User: The target is a cyclase from Actinomycetes, possibly a single domain of it.

Target sequence: MIIARMAPADEHEVAAIFGSYDQTSMPHEIGVRSRSLFRFHELYVHLIEFDRPGPEAMKIAQSLPDFRRISEELRPYITAYDPNWQSPRDAMAQRFYHWTAAPEGVARPQAGGRR

Starting nanobody binder: QVQLVESGGGLVQPGGSLRLSCAASGFDPSESVDSAMGWFRQAPGQGLEAVAAILYFFPFTYYADSVKGRFTISRDNSKNTLYLQMNSLRAEDTAVYYCAATRDGDTITPESYDYWGQGTLVTVSS

Predicted starting complex, target first:
């Protein structure tokens, strides 16, 4: 999940950029299942889900010329959240809690019963 | 082998403009999502200062506060060339300017940059 800044007036342009690339074969080549763009005031949030581990998907994306072009086209609209950023890792949200519903639906959580 | 070659330095009057170029060869950014290129400068008797940096896979650019609004970093991927457009030049911009590349993604720390050009001198004087 990437956190950055975007002017509210630019959300149509940013959506159009992603939409043009999402209509190509590129999302399938990378293994993108879904992309969601959110705005809260000037806060830009990019949530992406892959059909494979994120690092594997990113290695594929890095080799594709169109993936570099997305960053170039977004550059007028998307800026770092922290003006003193030093690396792309400063734009990555940290997951500090994760829970997934059990596949069986009605199954009780196994925490504390696995001793 | 990675090679970076700067050009476009010279003598210019205050308020003038210059465009620096850095021809890059052998640098493959696809090995790291953190890959970046940048411009550093060193005035006489001073340390290296990060001037501007650009990421390959994120739409972020860095500018030192002293150059914001006057300098623009850009990259032409088809020519594998990094540019620095310097407008409204001032005497304090006088320095040797270096092109550099990294896969480490720390855009303002010179020690994180593995590849360096030879430098090009920019002199801003009447």
């Amino acid at each position: 999940m990437i956190i950055a800044r975007m002017a509210p007036a630019d959300e149509h342009e940013v959506a159009a950029i992603f939409g043009s690339y999402d209509q190509t074969s590129m999302p399938h080549e990378i293994g993108v299942r879904s992309r969601s763009l959110f705005r809260f005031h000037e806060l830009y949030v990019h949530l992406i889900e892959f059909d494979r581990p994120g690092p594997e998907a990113m290695k594929i994306a890095q080799s594709l010329p169109d993936f570099r072009r997305i960053s170039e086209e977004l550059r007028p609209y998307i800026t770092a959240y922290d003006p003193n950023w030093q690396s792309p890792r400063d734009a990555m949200a940290q997951r500090f809690y994760h829970w997934t519903a059990a596949p069986e639906g009605v199954a009780r959580p196994q925490a504390g019963g696995r001793r | 082998q990675v090679q970076l070659v700067e050009s476009g330095g010279g003598l210019v009057q205050p308020g003038g403009s210059l465009r620096l170029s850095c021809a890059a060869s052998g640098f493959d950014p696809s090995e790291s999502v953190d890959s970046a290129m940048g411009w550093f400068r060193q005035a006489p008797g001073q340390g290296l200062e990060a001037v501007a940096a650009i990421l390959y896979f994120f739409p972020f650019t860095y500018y030192a506060d002293s150059v914001k609004g006057r300098f623009t970093i850009s990259r032409d991927n088809s020519k594998n060339t990094l540019y620095l457009q310097m407008n409204s030049l001032r005497a304090e911009d006088t320095a040797v300017y270096y092109c550099a590349a990294t896969r480490d993604g720390d855009t303002i720390t010179p020690e994180s940059y593995d590849y360096w050009g030879q430098g090009t001198l920019v002199t801003v004087s009447s």

Where does the binder sit?

Model: It lies against a helical surface carrying target Gln62, Arg68 and Arg75, and an adjoining loop carrying Trp85 and Gln86. Numbering is sequential along each chain, not by an antibody scheme. All structures and binding outcomes here are computed predictions, not measurements.

User: Each round is compared with the incumbent, the best design so far. Binder Ile54 rests against target Arg75, while binder Tyr56 grazes target Arg68 and Ser71. Rate I54L+Y56W as positive, negative, or null for affinity.

Model: Negative, most likely. The variant has no reliable modelled placement, so its contacts are unknown. Altered branching or the larger ring may fit poorly, but neither CDR2 substitution can be singled out.

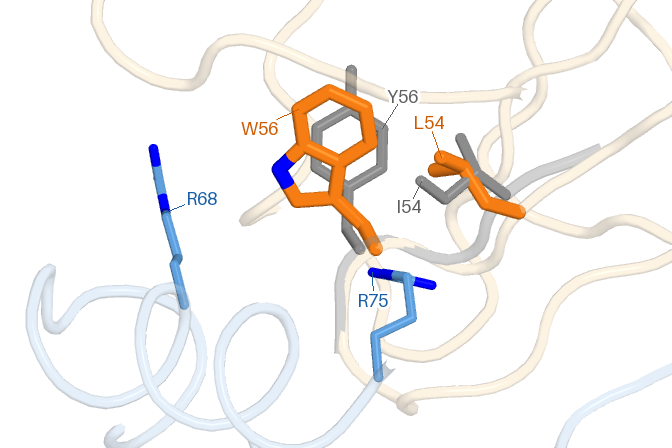
I54L+Y56W is shown near target Arg68 and Arg75, with old side chains gray, new ones orange and target residues blue. Throughout, dashed lines are the polar contacts of just the one model drawn; the description keeps to bonds found in a majority of the models.

User: Binder Pro29, in CDR1, only brushes target Arg68. Does P29K leave binding unchanged?

Model: No, predicted binding goes down. No dependable pose emerges. Lysine may bring unwelcome positive charge near that arginine, or the loop may miss proline's rigidity.

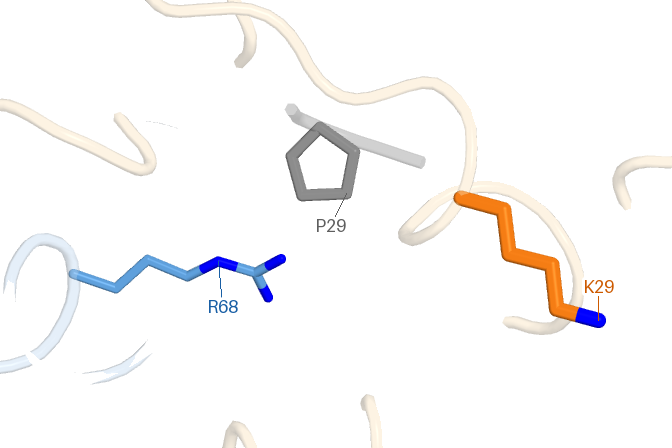
P29K is overlaid on the earlier design's pose beside target Arg68.

User: Binder Phe60 nestles among target Ala4, Thr79, Ala80, Trp85 and Ala91, and its backbone hydrogen-bonds to target Arg75. What happens to binding in the F60V variant?

Model: It likely goes down sharply. The variant cannot be placed with confidence, but valine is probably too short to fill this largely nonpolar pocket.

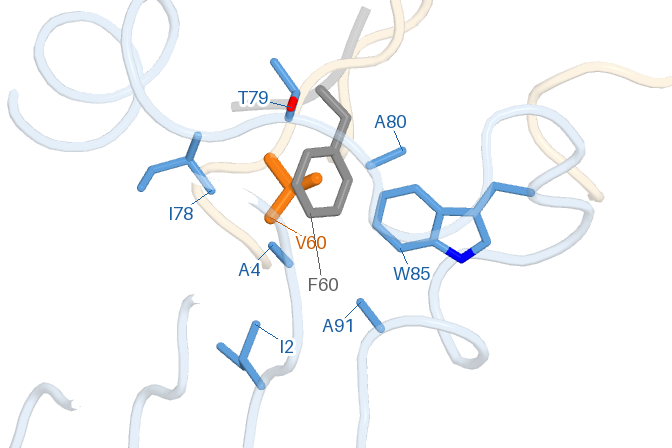
F60V is shown among target Ile2, Ala4, Ile78, Thr79, Ala80, Trp85 and Ala91.

User: Binder Phe57 lies against target Gln62, Phe67 and Arg68, with a backbone hydrogen bond to target Ser71. True or false: F57H+F60V would boost the binder's affinity for the target.

Model: False; predicted affinity falls steeply. There is no trustworthy pose to inspect. Since F60V alone gives a large predicted loss, this pair says little about histidine.

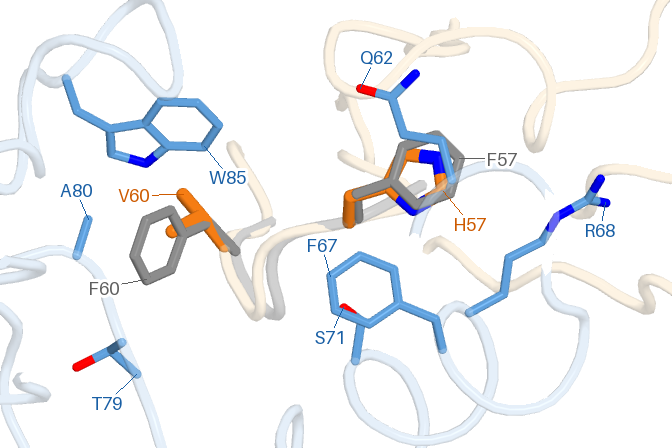
F57H+F60V is overlaid on the earlier pose near target Gln62, Phe67, Arg68 and Trp85.

User: Take that same Phe57 ring, beside target Phe67, on its own. Rate F57L as positive, negative, or null for affinity.

Model: Strongly negative, most likely. The new contacts are uncertain. Leucine is also hydrophobic, so the loss suggests that a flat ring suits this helical surface better than a branched chain.

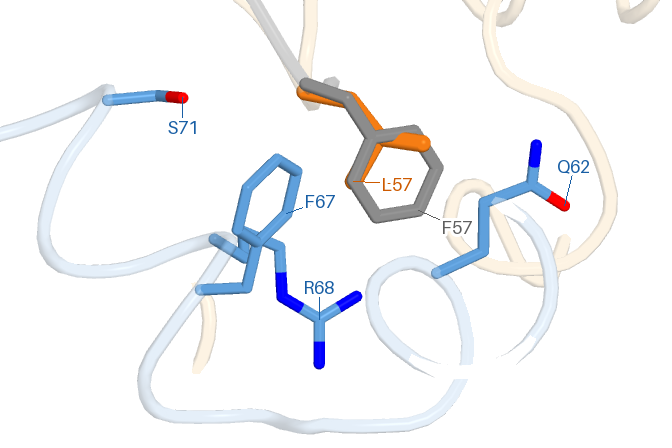
F57L is shown with target Gln62, Phe67, Arg68 and Ser71.

User: Binder Asp34 touches target Pro88 and forms a salt bridge with target Arg89. Binder Tyr56 skims target Arg68 and Ser71, and binder Thr61 meets target Arg75. Does D34E+Y56A+T61P leave binding unchanged?

Model: No, predicted binding drops a long way. The pose is unresolved. A longer acid could strain the salt bridge, alanine removes a ring, and proline constrains the backbone, but their effects cannot be separated.

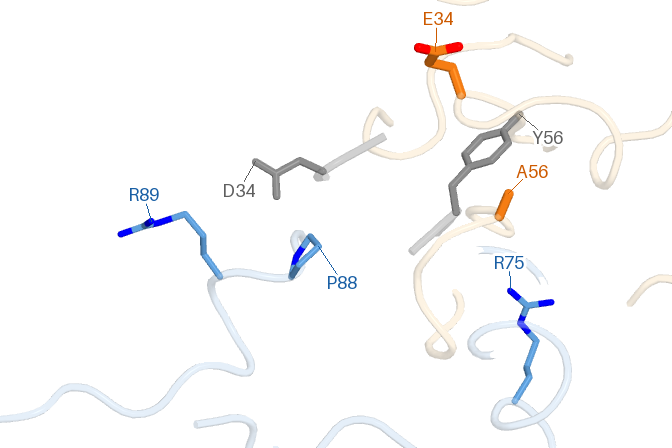
D34E and Y56A are shown with target Arg75, Pro88 and Arg89.

User: In CDR3, binder Thr107 leans on target Trp85 and hydrogen-bonds to the backbone of target Gln86 through its own backbone and its hydroxyl. What happens to binding in the T107V variant?

Model: It likely goes up, and T107V joins the incumbent. Valine keeps the backbone pairing and sits against both target residues, while binder Asp34 loses contact with target Pro88. A methyl replaces the hydroxyl with little change in shape, so nonpolar packing apparently outweighs the lost hydrogen bond.

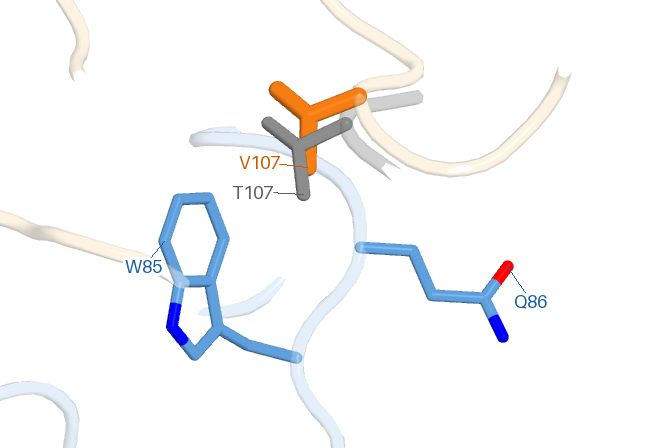
T107V is shown beside target Trp85 and Gln86.

User: Binder Tyr62 also rests on target Trp85. True or false: Y62I would boost affinity.

Model: False; computed affinity goes far down. No reliable complex emerges, but isoleucine probably cannot reproduce the contact between two aromatic rings.

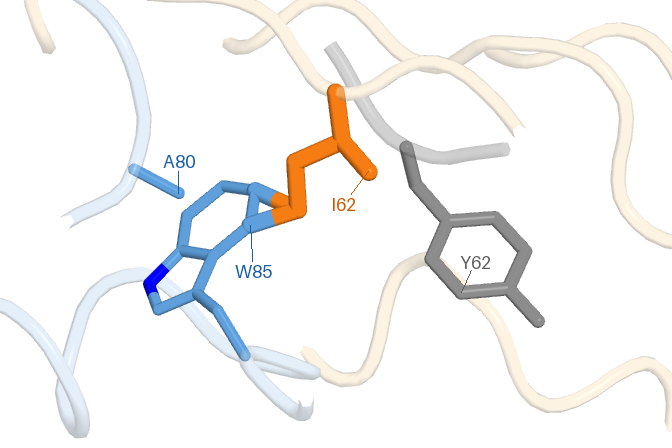
Y62I is shown beside target Ala80 and Trp85.

User: Binder Asp34 still pairs with target Arg89, and binder Gly105 lies just within reach of target Gln86, Ser87 and Pro88. Rate D34E+G105M as positive, negative, or null.

Model: Strongly negative, most likely. The variant's placement is unclear. Methionine may crowd the space beside glycine, or glutamate may misalign the salt bridge; neither is tested alone.

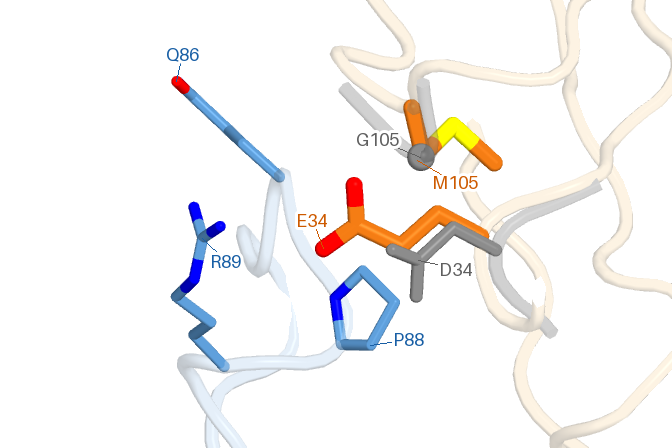
D34E+G105M is shown with target Gln86, Pro88 and Arg89.

User: Binder Phe60 fills its pocket beside target Trp85, and binder Val107 contacts target Trp85 and Gln86. Does F60D+V107Y leave binding unchanged?

Model: No, binding is predicted to fall heavily. Without a credible pose, the reason is an inference: burying a charge in that nonpolar pocket should be costly. The bulky tyrosine may contribute too.

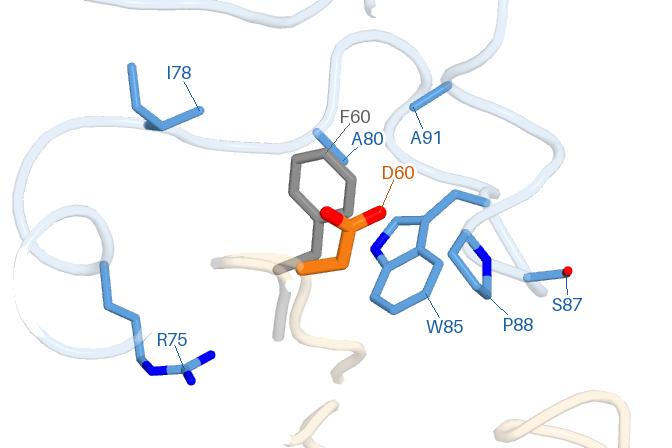
F60D is overlaid on the earlier pose among target Arg75, Ile78, Ala80, Trp85 and Ala91.

User: In the incumbent, binder Thr61 touches target Arg75, and its backbone hydrogen-bonds to target Trp85. What happens to binding in the T61E variant?

Model: It likely stays put, so the incumbent keeps threonine. Glutamate still touches the arginine but forms no salt bridge, and the backbone bond disappears. Placing opposite charges near each other seems insufficient for a gain.

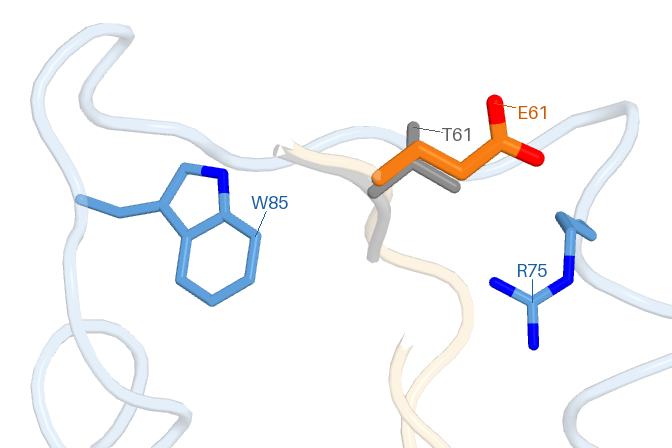
T61E is shown with target Arg75 and Trp85.

User: Binder Ile108 sits against target Gln86. True or false: I108R would boost affinity.

Model: True, predicted affinity goes up, and I108R is carried forward. Arginine contacts target Asn84 and Gln86 and hydrogen-bonds to the backbone of target Asn84 and Trp85. Its length and hydrogen-bond donors probably suit the loop's exposed carbonyls.

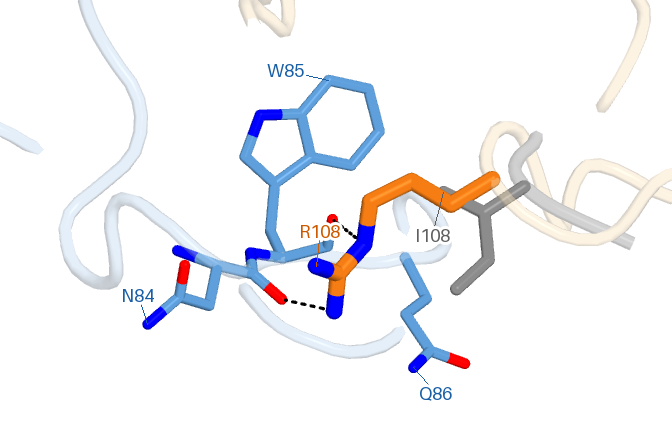
I108R is shown beside target Asn84, Trp85 and Gln86.

User: Binder Glu31 bonds through its backbone to target Gln62, binder Tyr56 now rests on target Arg68, and binder Phe57 meets target Gln62, Phe67, Arg68 and Ser71. Rate E31L+Y56F+F57H as positive, negative, or null.

Model: Positive, most likely, and all three enter the incumbent. Each new residue preserves its predecessor's contacts, and His57 adds a hydrogen bond to the backbone of target Gln62. Binder Pro29 also settles against target Arg68, and the binder's framework Arg75 no longer sits close to the like-charged target Arg75. Histidine may work by keeping a flat ring while adding polarity, though no single substitution can take the credit.

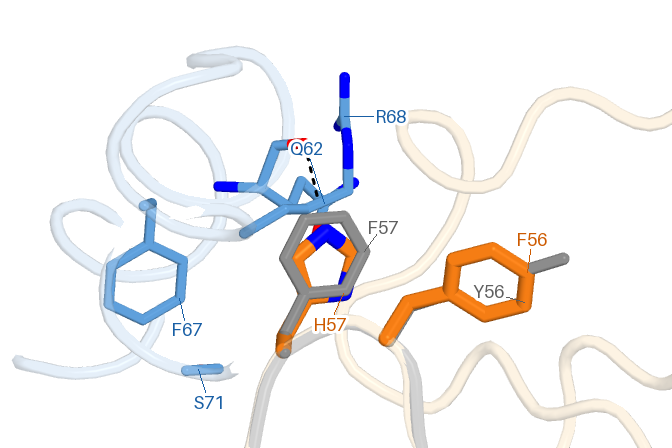
Y56F and F57H are shown with target Gln62, Phe67, Arg68 and Ser71.

User: Binder Ile54 touches target Arg75, while binder Gly105 grazes target Gln86, Ser87 and Pro88. Does I54E+G105L leave binding unchanged?

Model: No, modelled binding goes down sharply. Glu54 gains a salt bridge with target Arg75 and Leu105 reaches target Arg89, while binder Thr61 loses contact with target Arg75. These contacts do not explain so large a loss. Both variants replacing Gly105 fare badly, hinting that its small size or flexibility matters, but each carries another substitution.

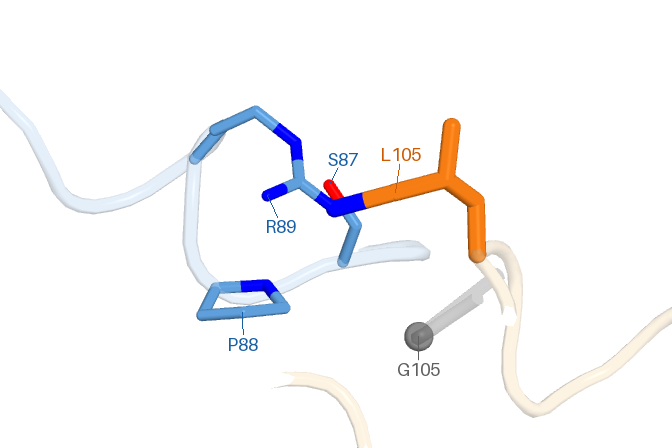
G105L is shown with target Ser87, Pro88 and Arg89.

User: Binder Leu55 lies against target Trp85 and Pro88, its backbone bonded to target Arg75. What happens to binding in the L55I variant?

Model: It likely goes down. Isoleucine keeps those contacts and adds target Ser87, and nearby CDR2 residues gain contacts too. However, binder Thr61 loses its hold on target Arg75 and Trp85. Branching nearer the backbone may shift the loop unfavorably.

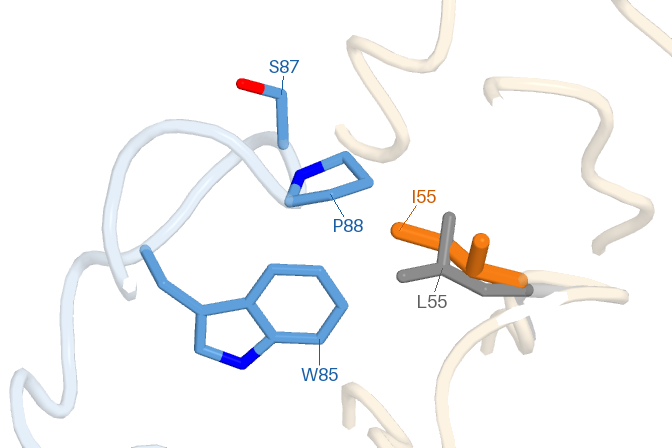
L55I is shown with target Trp85, Ser87 and Pro88.

User: Binder Ile54 still meets target Arg75, and binder Asp106 makes only glancing contact with target Gln86 and Ser87. True or false: I54Q+D106E would boost affinity.

Model: True, affinity is expected to rise, and both substitutions are kept. Gln54 stays against target Arg75 and Glu106 merely brushes target Gln86, so their own contacts explain little. Elsewhere, binder Val33 reaches target Met58, and the backbones of binder Phe60 and Val107 gain hydrogen bonds to target Arg75 and Gln86, respectively. Binder Thr61 loses contact with target Arg75, and binder Asn77 its bond to target Glu72. The benefit may come from a small resettling of the interface.

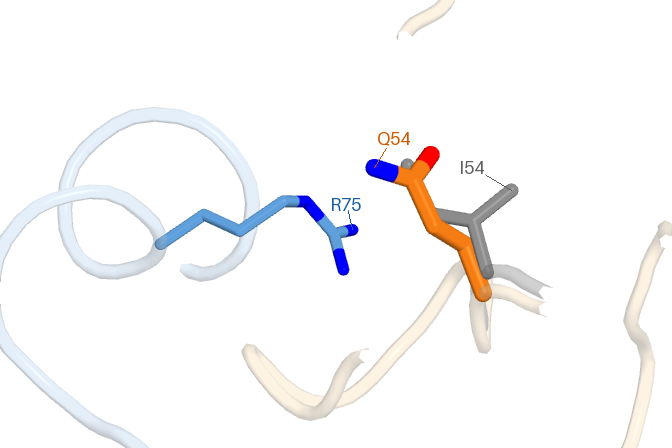
I54Q is shown beside target Arg75.

User: Which design is best overall?

Model: The incumbent carrying E31L+I54Q+Y56F+F57H+D106E+T107V+I108R. It is predicted to bind far better than the start, with a confidently modelled interface.

Its sequence: QVQLVESGGGLVQPGGSLRLSCAASGFDPSLSVDSAMGWFRQAPGQGLEAVAAQLFHFPFTYYADSVKGRFTISRDNSKNTLYLQMNSLRAEDTAVYYCAATRDGEVRTPESYDYWGQGTLVTVSS

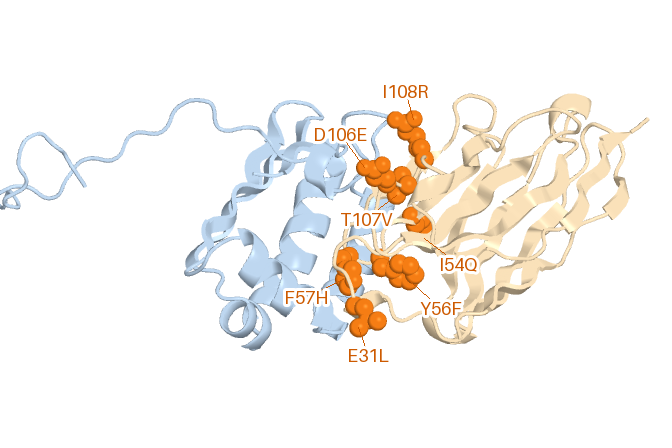
The whole final complex shows the target in pale blue and the binder in pale orange, with side chains that differ from the start as orange spheres.

User: What does this target want from a binder?

Model: The predictions favor a ring-rich CDR2: binder Phe60 in the nonpolar pocket, Tyr62 and Leu55 against target Trp85, and a flat ring, histidine or phenylalanine, at binder position 57. Backbone hydrogen bonds tie CDR1 to target Gln62 and CDR2 to target Ser71 and Arg75, while binder Asp34 pairs with target Arg89. In CDR3, they favor compact, nonpolar Val107 and a long hydrogen-bond donor, Arg108, along the target's Asn84 to Gln86 loop. Binder Leu31, Gln54, Phe56, His57 and Glu106 are supported only in combination.

They disfavor swapping the rings at binder positions 57, 60 and 62 for branched aliphatic chains, as well as isoleucine at 55 and lysine at 29. Less certainly, because other substitutions come along, they also discourage charge at 60, bulk at 105 and a longer acid at 34.